The starting design was a 93-residue minibinder directed at a DUF2795 domain-containing protein from Sphaerobacter, and it sat with its β-strands and adjoining loops against the target's helices and loops. All structures and binding effects described here were computed, not measured.

Target sequence: MHEHEHGQEHGHGMVNPIELQKLLGGINYPIDKSTLLDRARDAGAGSEVLDALRRLPDQRYNSPTDISDQIGKLT

Starting design: GTLTAYATPFRDPNAPPDTVSIAIILYDKNGNKLGRDEFVVDASEVDFDATIEVLVEAGSGYVVRLVDARGISRRVRRRIRRRVRRLVRRVLQ

Backbone model:
């Protein structure tokens, strides 16, 4: 009863914060943009998350909070 | 309404090798980031792959509940609740 119909109504360019947080955890920092994108693709991340990661500045990131701060700026 | 935080373990190469860092990020019901916090714990107290969803109910006292805290020690769970409650109070004042 809770397994489908979710994907059509939330994707107005907004990143799913649960999905993002799971991708940012359990890894060693610093991490560069290309490695983060590879990890996200390998994990099957949704298109909103992948698009947000693509728009990040091409730099190394020191923590999950650094990444989430940058994503918040991109709105 | 309900606010949600996520506590996310990660490894900071500048921290001691026997530690794990916890990033806390707080969101409103629409997914907007409201605030953040970080702290360090002993690596033995946290499974590195654990991400913890934290629910905050805006009743009296801001009740804080961890949804699934397997892999997190009781001491770290208490610290997460305390940090999240403080973060919520700071943001909503």
């Amino acid at each position: 009863m809770h397994e489908h119909e979710h994907g059509q109504e939330h994707g107005h360019g907004m990143v799913n914060p649960i999905e993002l947080q799971k991708l940012l955890g359990g890894i060693n920092y610093p991490i560069d943009k290309s490695t983060l994108l590879d990890r996200a693709r390998d994990a099957g991340a949704g298109s909103e998350v992948l698009d947000a990661l693509r728009r990040l500045p091409d730099q190394r990131y020191n923590s999950p909070t650094d990444i989430s701060d940058q994503i918040g700026k991109l709105t | 309404g309900t606010l949600t935080a996520y506590a996310t373990p990660f490894r900071d190469p500048n921290a001691p090798p026997d530690t794990v860092s916890i990033a806390i990020i707080l969101y409103d019901k629409n997914g907007n980031k409201l605030g953040r916090d970080e702290f360090v714990v002993d690596a033995s107290e946290v499974d590195f792959d654990a991400t913890i969803e934290v629910l905050v109910e805006a009743g009296s006292g801001y009740v804080v509940r961890l949804v699934d805290a397997r892999g997190i020690s009781r001491r770290v769970r208490r610290r997460i609740r305390r940090r999240v409650r403080r973060l919520v109070r700071r943001v909503l004042q």

Pro9 and Arg11 of the binder made backbone hydrogen bonds to the target loop at Gly26, Ile27 and Tyr29. The binder's Tyr6, Thr8, Ile25 and Tyr27 gathered around target Gln21, while its Phe10 lay against target Tyr29, Ser63 and Pro64. Binder residues Lys33, Arg36 and Glu38 made polar contacts along the target stretch from Ser63 to Asp69. Each step mutated the binder and was compared with the running best, initially this design.

In the K33Y variant of step 1, the predicted interaction with the target was strengthened. Lys33, in a binder loop, had made a hydrogen bond to target Ser68 and a salt bridge to Asp69. Tyrosine instead packed against target Ser68, Asp69 and Gly72 and hydrogen-bonded to Asp69, and the binder's Ile25 also reached Ser68. This patch of helix appeared to suit a neutral ring better than a flexible, charged chain, and K33Y was carried forward.

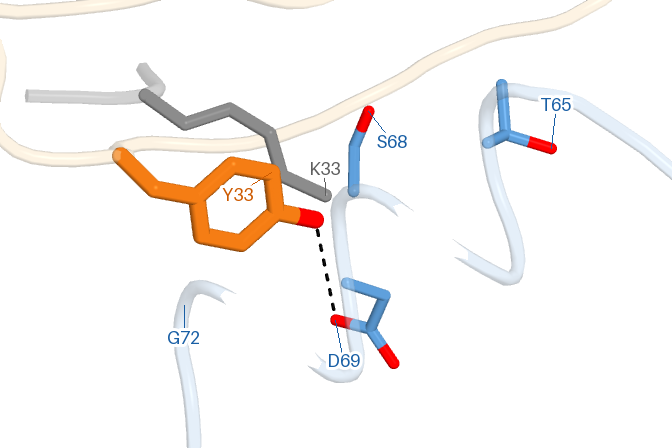
K33Y near target Thr65, Ser68, Asp69 and Gly72, with the old side chain in gray, the new one in orange and target residues in blue. Throughout, dashed lines are the polar contacts of just the one model drawn; the text goes by what most predictions agree on, which may be fewer bonds.

Step 2, Y33R, was a predicted setback. Arginine restored the salt bridge to target Asp69 and still packed on Ser68 and Asp69, but no longer reached Gly72. The binder's Ile25 lost target Ser68, although Thr8 gained contact with target Gly25. Pairing charges evidently did not make up for the change, and Tyr33 stayed.

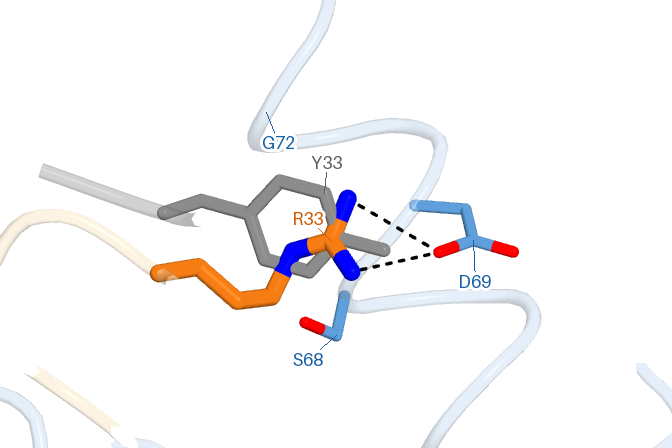
Y33R with target Ser68, Asp69 and Gly72.

The Y6R mutant of step 3 was expected to bind far less avidly than the running best. Tyr6, on the binder's first strand, had rested on target Pro17, Ile18 and Gln21; with arginine, the binder could not be placed reliably. A charged group was probably a poor cover for the nonpolar proline and isoleucine.

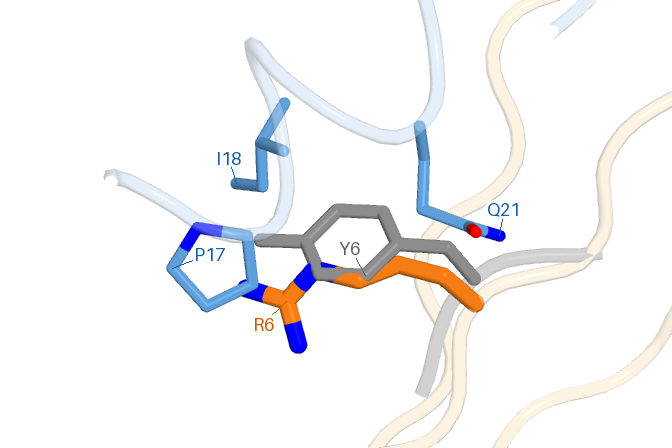
Y6R with target Pro17, Ile18 and Gln21.

In step 4, E38H left predicted engagement of the target essentially unchanged. Glu38, on the binder's third strand, had hydrogen-bonded to target Ser63 and Thr65, whereas histidine made no lasting contact. Those bonds therefore seemed dispensable, perhaps because water could satisfy the same hydroxyl groups. The mutation was not adopted.

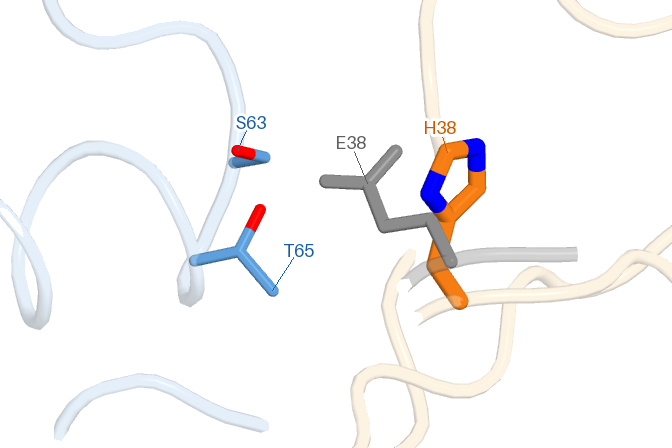
E38H with target Ser63 and Thr65.

Upon I72V in step 5, the complex was predicted to form more readily. Neither isoleucine nor the smaller valine at this binder loop position touched the target consistently, so the contacts did not explain the gain. Val72 joined Tyr33 in the running best.

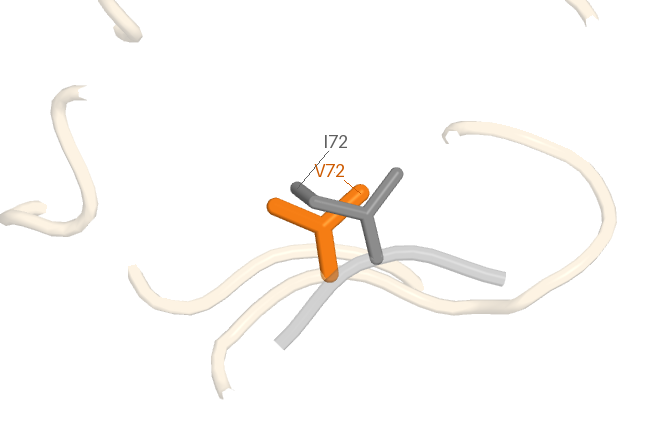
I72V, with no target residue close enough to be drawn.

In the F10V variant of step 6, the modelled interaction was greatly weakened. Phe10, on the first strand, had packed against target Tyr29, Ser63 and Pro64, and the variant had no well-defined binding position. Valine is hydrophobic but was probably too short to bridge the target's tyrosine and proline, both good partners for a ring.

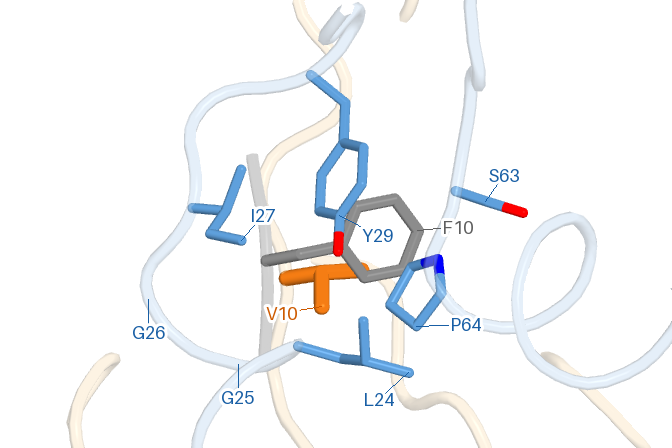
F10V with target Leu24, Gly25, Gly26, Ile27, Tyr29, Ser63 and Pro64.

For I25R, step 7, the prediction was a major setback. Ile25, on the binder's second strand, had fitted against target Gln21, Thr65 and Ser68, where two helices lay side by side. No dependable complex emerged with arginine, suggesting that this space could not accommodate a long, charged side chain.

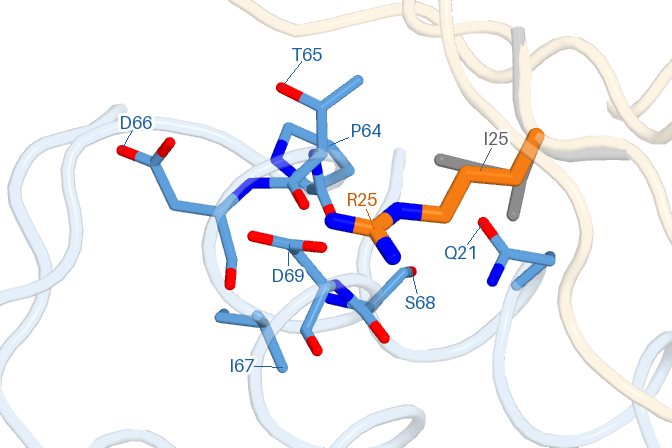
I25R laid onto the earlier design's pose, with target Gln21, Pro64, Thr65, Asp66, Ile67, Ser68 and Asp69.

The Y6W+D49Q mutant of step 8 was expected to bind less avidly than the running best. Tryptophan covered target Pro17, Ile18 and Gln21 as tyrosine had. In a binder loop, Asp49 had only grazed target Gly26, and glutamine now hydrogen-bonded to its backbone. These contacts did not account for the loss, which could not be assigned to either mutation, and both were dropped.

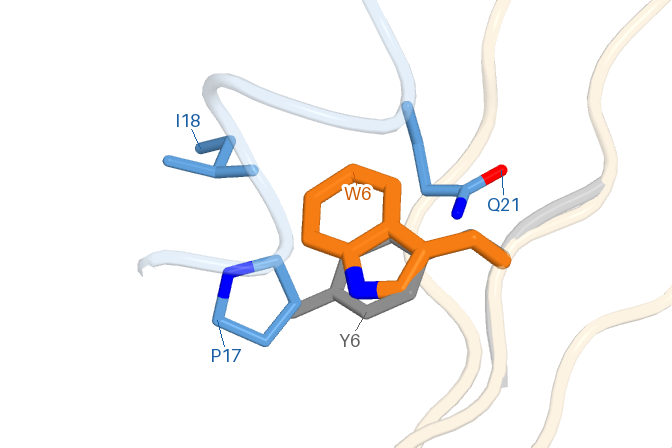
Y6W with target Pro17, Ile18 and Gln21.

In step 9, the computed outcome of R11V+R36Q was a large loss. Arg11, in the loop after the first strand, had paired its backbone with target Ile27 and Tyr29 and packed on Asn28; valine merely brushed Tyr29. Arg36, on the third strand, had formed salt bridges to target Asp66 and Asp69 and a hydrogen bond to the Thr65 backbone, but glutamine only packed on Thr65. The binder's Pro9 also lost its backbone bond to target Gly26, and Tyr33 lost target Asp69. Both regions of the interface had loosened, though the share of each mutation was unknown.

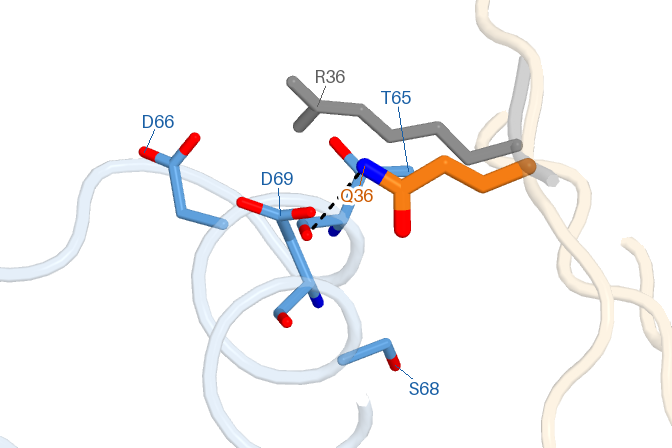
R36Q with target Thr65, Asp66, Ser68 and Asp69.

Upon T8I in step 10, the modelled complex formed much less readily. In the running best, Thr8 on the first strand only skimmed target Gln21, Leu24, Gly25 and Pro64. Isoleucine packed against Gln21 and Pro64, so closer contact alone was no advantage. The larger side chain may have crowded the pocket, and it was not kept.

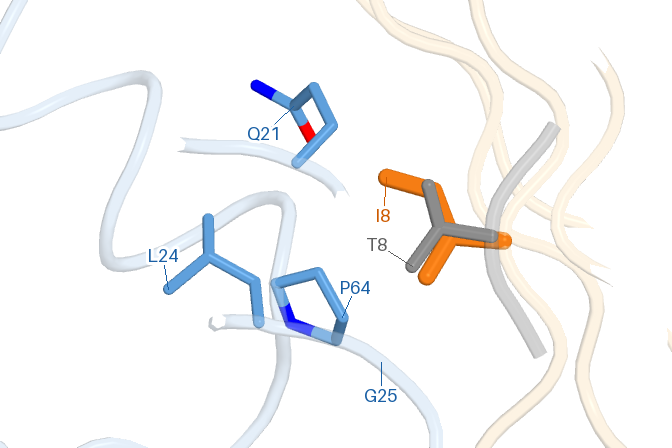
T8I with target Gln21, Leu24, Gly25 and Pro64.

In the F10D variant of step 11, the predicted interaction was severely weakened. Packing on target Tyr29, Ser63 and Pro64 gave way to an uncertain placement of the whole binder. Like valine, aspartate lacked a ring, and its charge would probably have been costly to bury there.

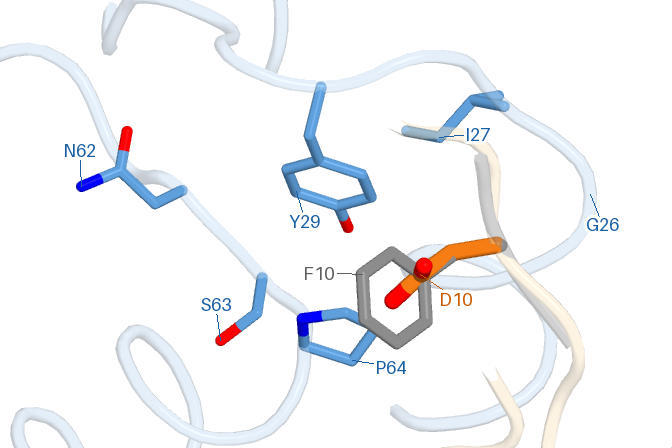
F10D laid onto the earlier design's pose, with target Gly26, Ile27, Tyr29, Asn62, Ser63 and Pro64.

Step 12, Y6V+R11T, amounted to a predicted setback. Val6 kept target Ile18 and Gln21, adding a backbone hydrogen bond to the latter, but left Pro17 uncovered. Thr11 retained the backbone pairing with target Ile27 and Tyr29 and hydrogen-bonded to Asn28, so that pairing did not strictly require arginine. Elsewhere, the binder's Thr8 and Ala23 gained target Gln21 and its Glu53 gained Ile18, while its Pro13 lost target Tyr29 and its Thr51 lost Gln21. Reduced cover of Pro17 and Tyr29 may have contributed, but neither mutation was isolated or retained.

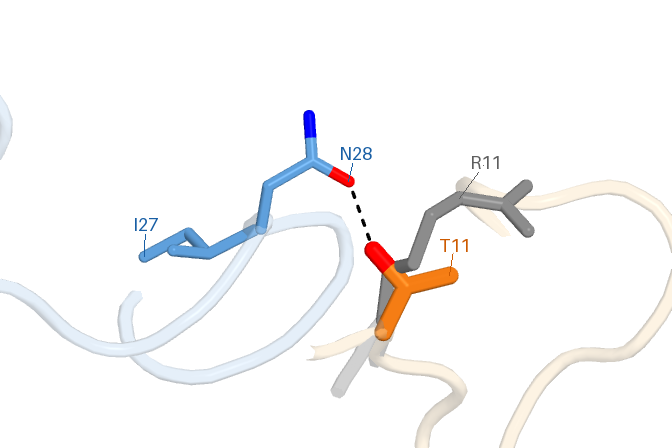
R11T with target Ile27 and Asn28.

The T8V mutant of step 13 was expected to bind more avidly than the running best. Valine, close to threonine in shape but with a methyl replacing the hydroxyl, turned glancing contacts into packing on target Gln21 and Pro64. The binder's Thr51 also gained a hydrogen bond to the Gln21 backbone. Isoleucine had touched the same residues and fared badly, so the pocket seemed to favor a nonpolar group of strictly limited size. T8V was carried forward.

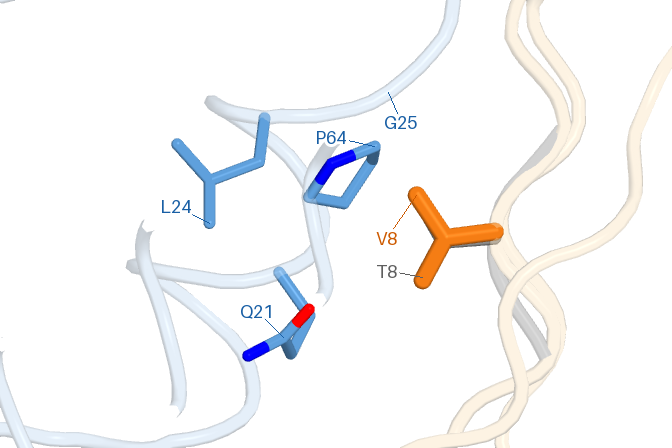
T8V with target Gln21, Leu24, Gly25 and Pro64.

In step 14, the computed outcome of F10H+D49N was an improvement. Histidine preserved the packing on target Tyr29, Ser63 and Pro64, consistent with a need for a flat ring at binder position 10. Asn49 removed a negative charge but, like aspartate, hardly touched target Gly26. The binder's Pro13 gained target Asn62, and Glu38 ceased packing on target Thr65. Neither mutation could be credited alone, and both entered the running best.

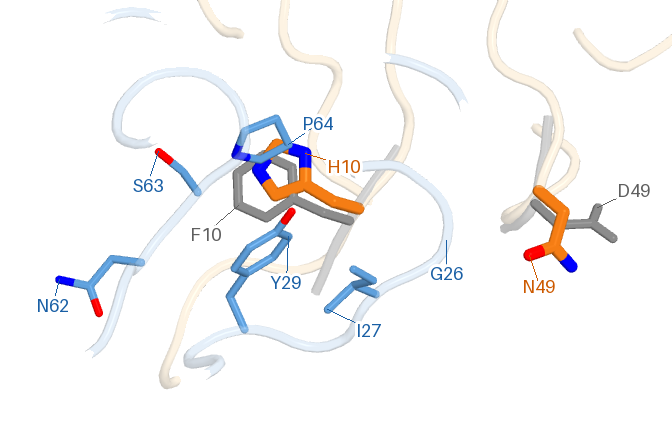
F10H+D49N with target Gly26, Ile27, Tyr29, Asn62, Ser63 and Pro64.

Upon Y33K in step 15, the complex was predicted to form far less readily. The original lysine regained its salt bridge to target Asp69 but lacked tyrosine's packing on Ser68, Asp69 and Gly72. The binder's Ile25 also lost target Gln21 and Ser68. As with arginine, a positive residue here coincided with poorer seating of Ile25, and tyrosine remained.

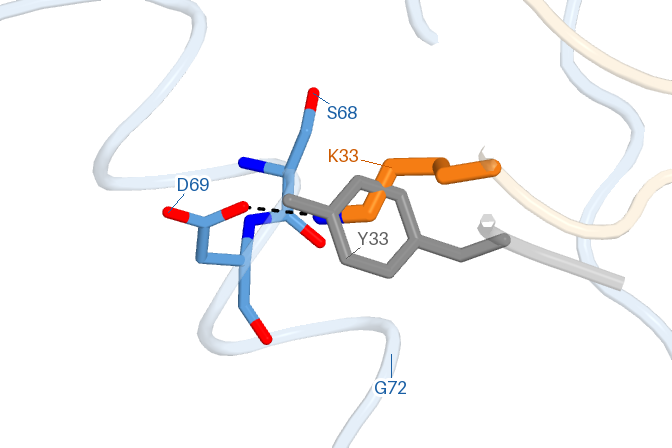
Y33K with target Ser68, Asp69 and Gly72.

In the Y33L variant of step 16, the predicted interaction was roughly preserved. Leucine made only faint contact with target Ser68 and Asp69, giving up Gly72 and the hydrogen bond. The ring's own contacts thus appeared less important than step 1 had suggested, and avoiding a long, positive side chain better explained the whole series. With no gain from leucine, Tyr33 was kept.

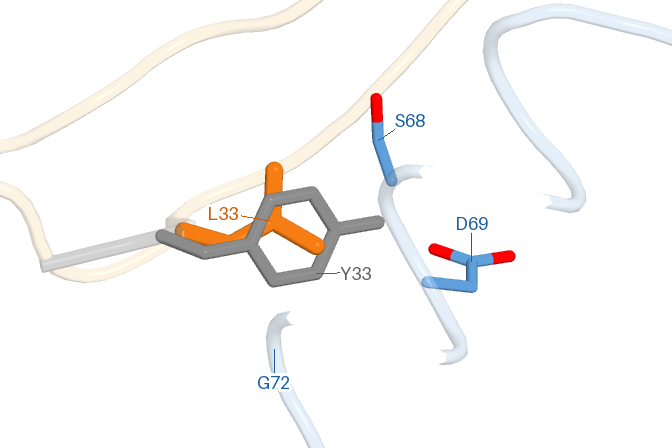
Y33L with target Ser68, Asp69 and Gly72.

For E53D, step 17, the prediction was a large setback. Both glutamate and the shorter aspartate, on the binder's fourth strand, lay at the fringe of target Ile18. The nearby binder residue Thr51 lost its hydrogen bond to the target's Gln21 backbone. Aspartate generally suits β-strands poorly and may have disturbed this region, but the contacts hardly explained so large an effect.

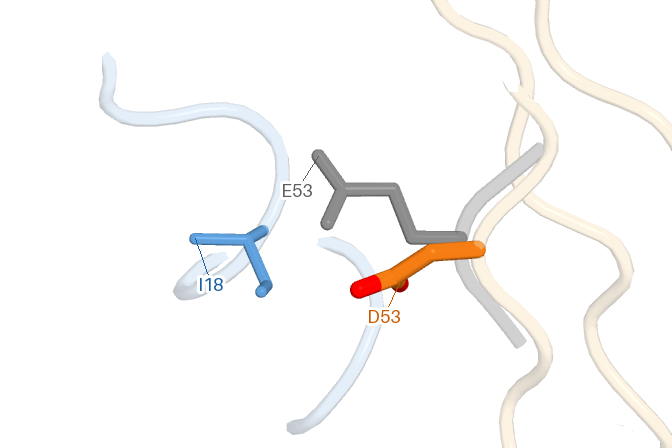
E53D with target Ile18.

The V8F+F48I mutant of step 18 was expected to bind much less avidly than the running best. Val8 had packed on target Gln21 and Pro64, and Phe48, in a binder loop, on target Gly26 and Ile27. The variant could not be positioned with confidence. Crowding at position 8 would agree with the isoleucine result, but losing the Phe48 ring could also have been responsible.

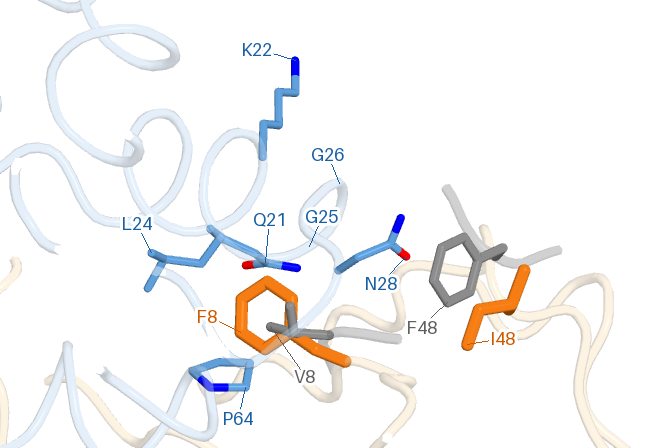
V8F+F48I with target Gln21, Lys22, Leu24, Gly25, Gly26, Asn28 and Pro64.

The best design overall was that of step 14, carrying T8V+F10H+K33Y+D49N+I72V. It was predicted to bind far better than the starting design, and its interface was modelled with confidence.

Final design: GTLTAYAVPHRDPNAPPDTVSIAIILYDKNGNYLGRDEFVVDASEVDFNATIEVLVEAGSGYVVRLVDARGVSRRVRRRIRRRVRRLVRRVLQ

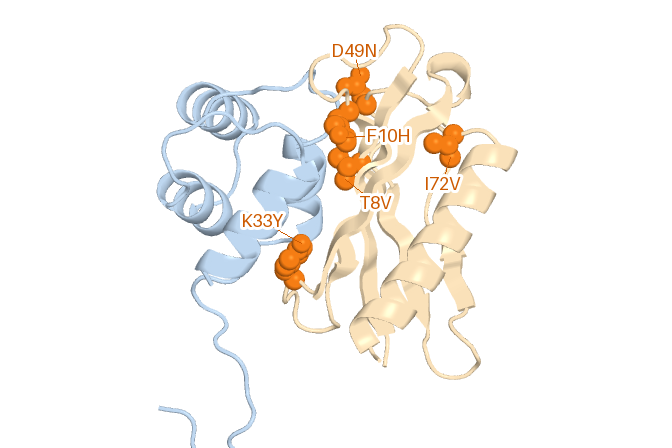
The whole final complex, with the target in pale blue, the binder in pale orange and side chains that differ from the start as orange spheres.

Overall, the predictions favored closely fitted, uncharged side chains around the target's Gln21 and Pro64. On the binder, this meant tyrosine at position 6 over target Pro17 and Ile18, a small nonpolar valine at 8, a histidine or phenylalanine ring at 10, and isoleucine at 25. Position 33 did best with an uncharged residue, tyrosine or leucine, despite the neighboring target Asp69. The favored designs also kept the backbone pairing of Pro9 and Arg11 with the target's Gly26–Tyr29 loop, along with packing by binder Pro13, Ala23, Tyr27, Arg36, Phe48 and Thr51, none of which was tested singly. The hydrogen bonds of binder Glu38 appeared expendable. The predictions disfavored arginine at binder positions 6, 25 and 33, lysine at 33, side chains larger than valine at 8, valine or aspartate at 10, and shortening Glu53 to aspartate.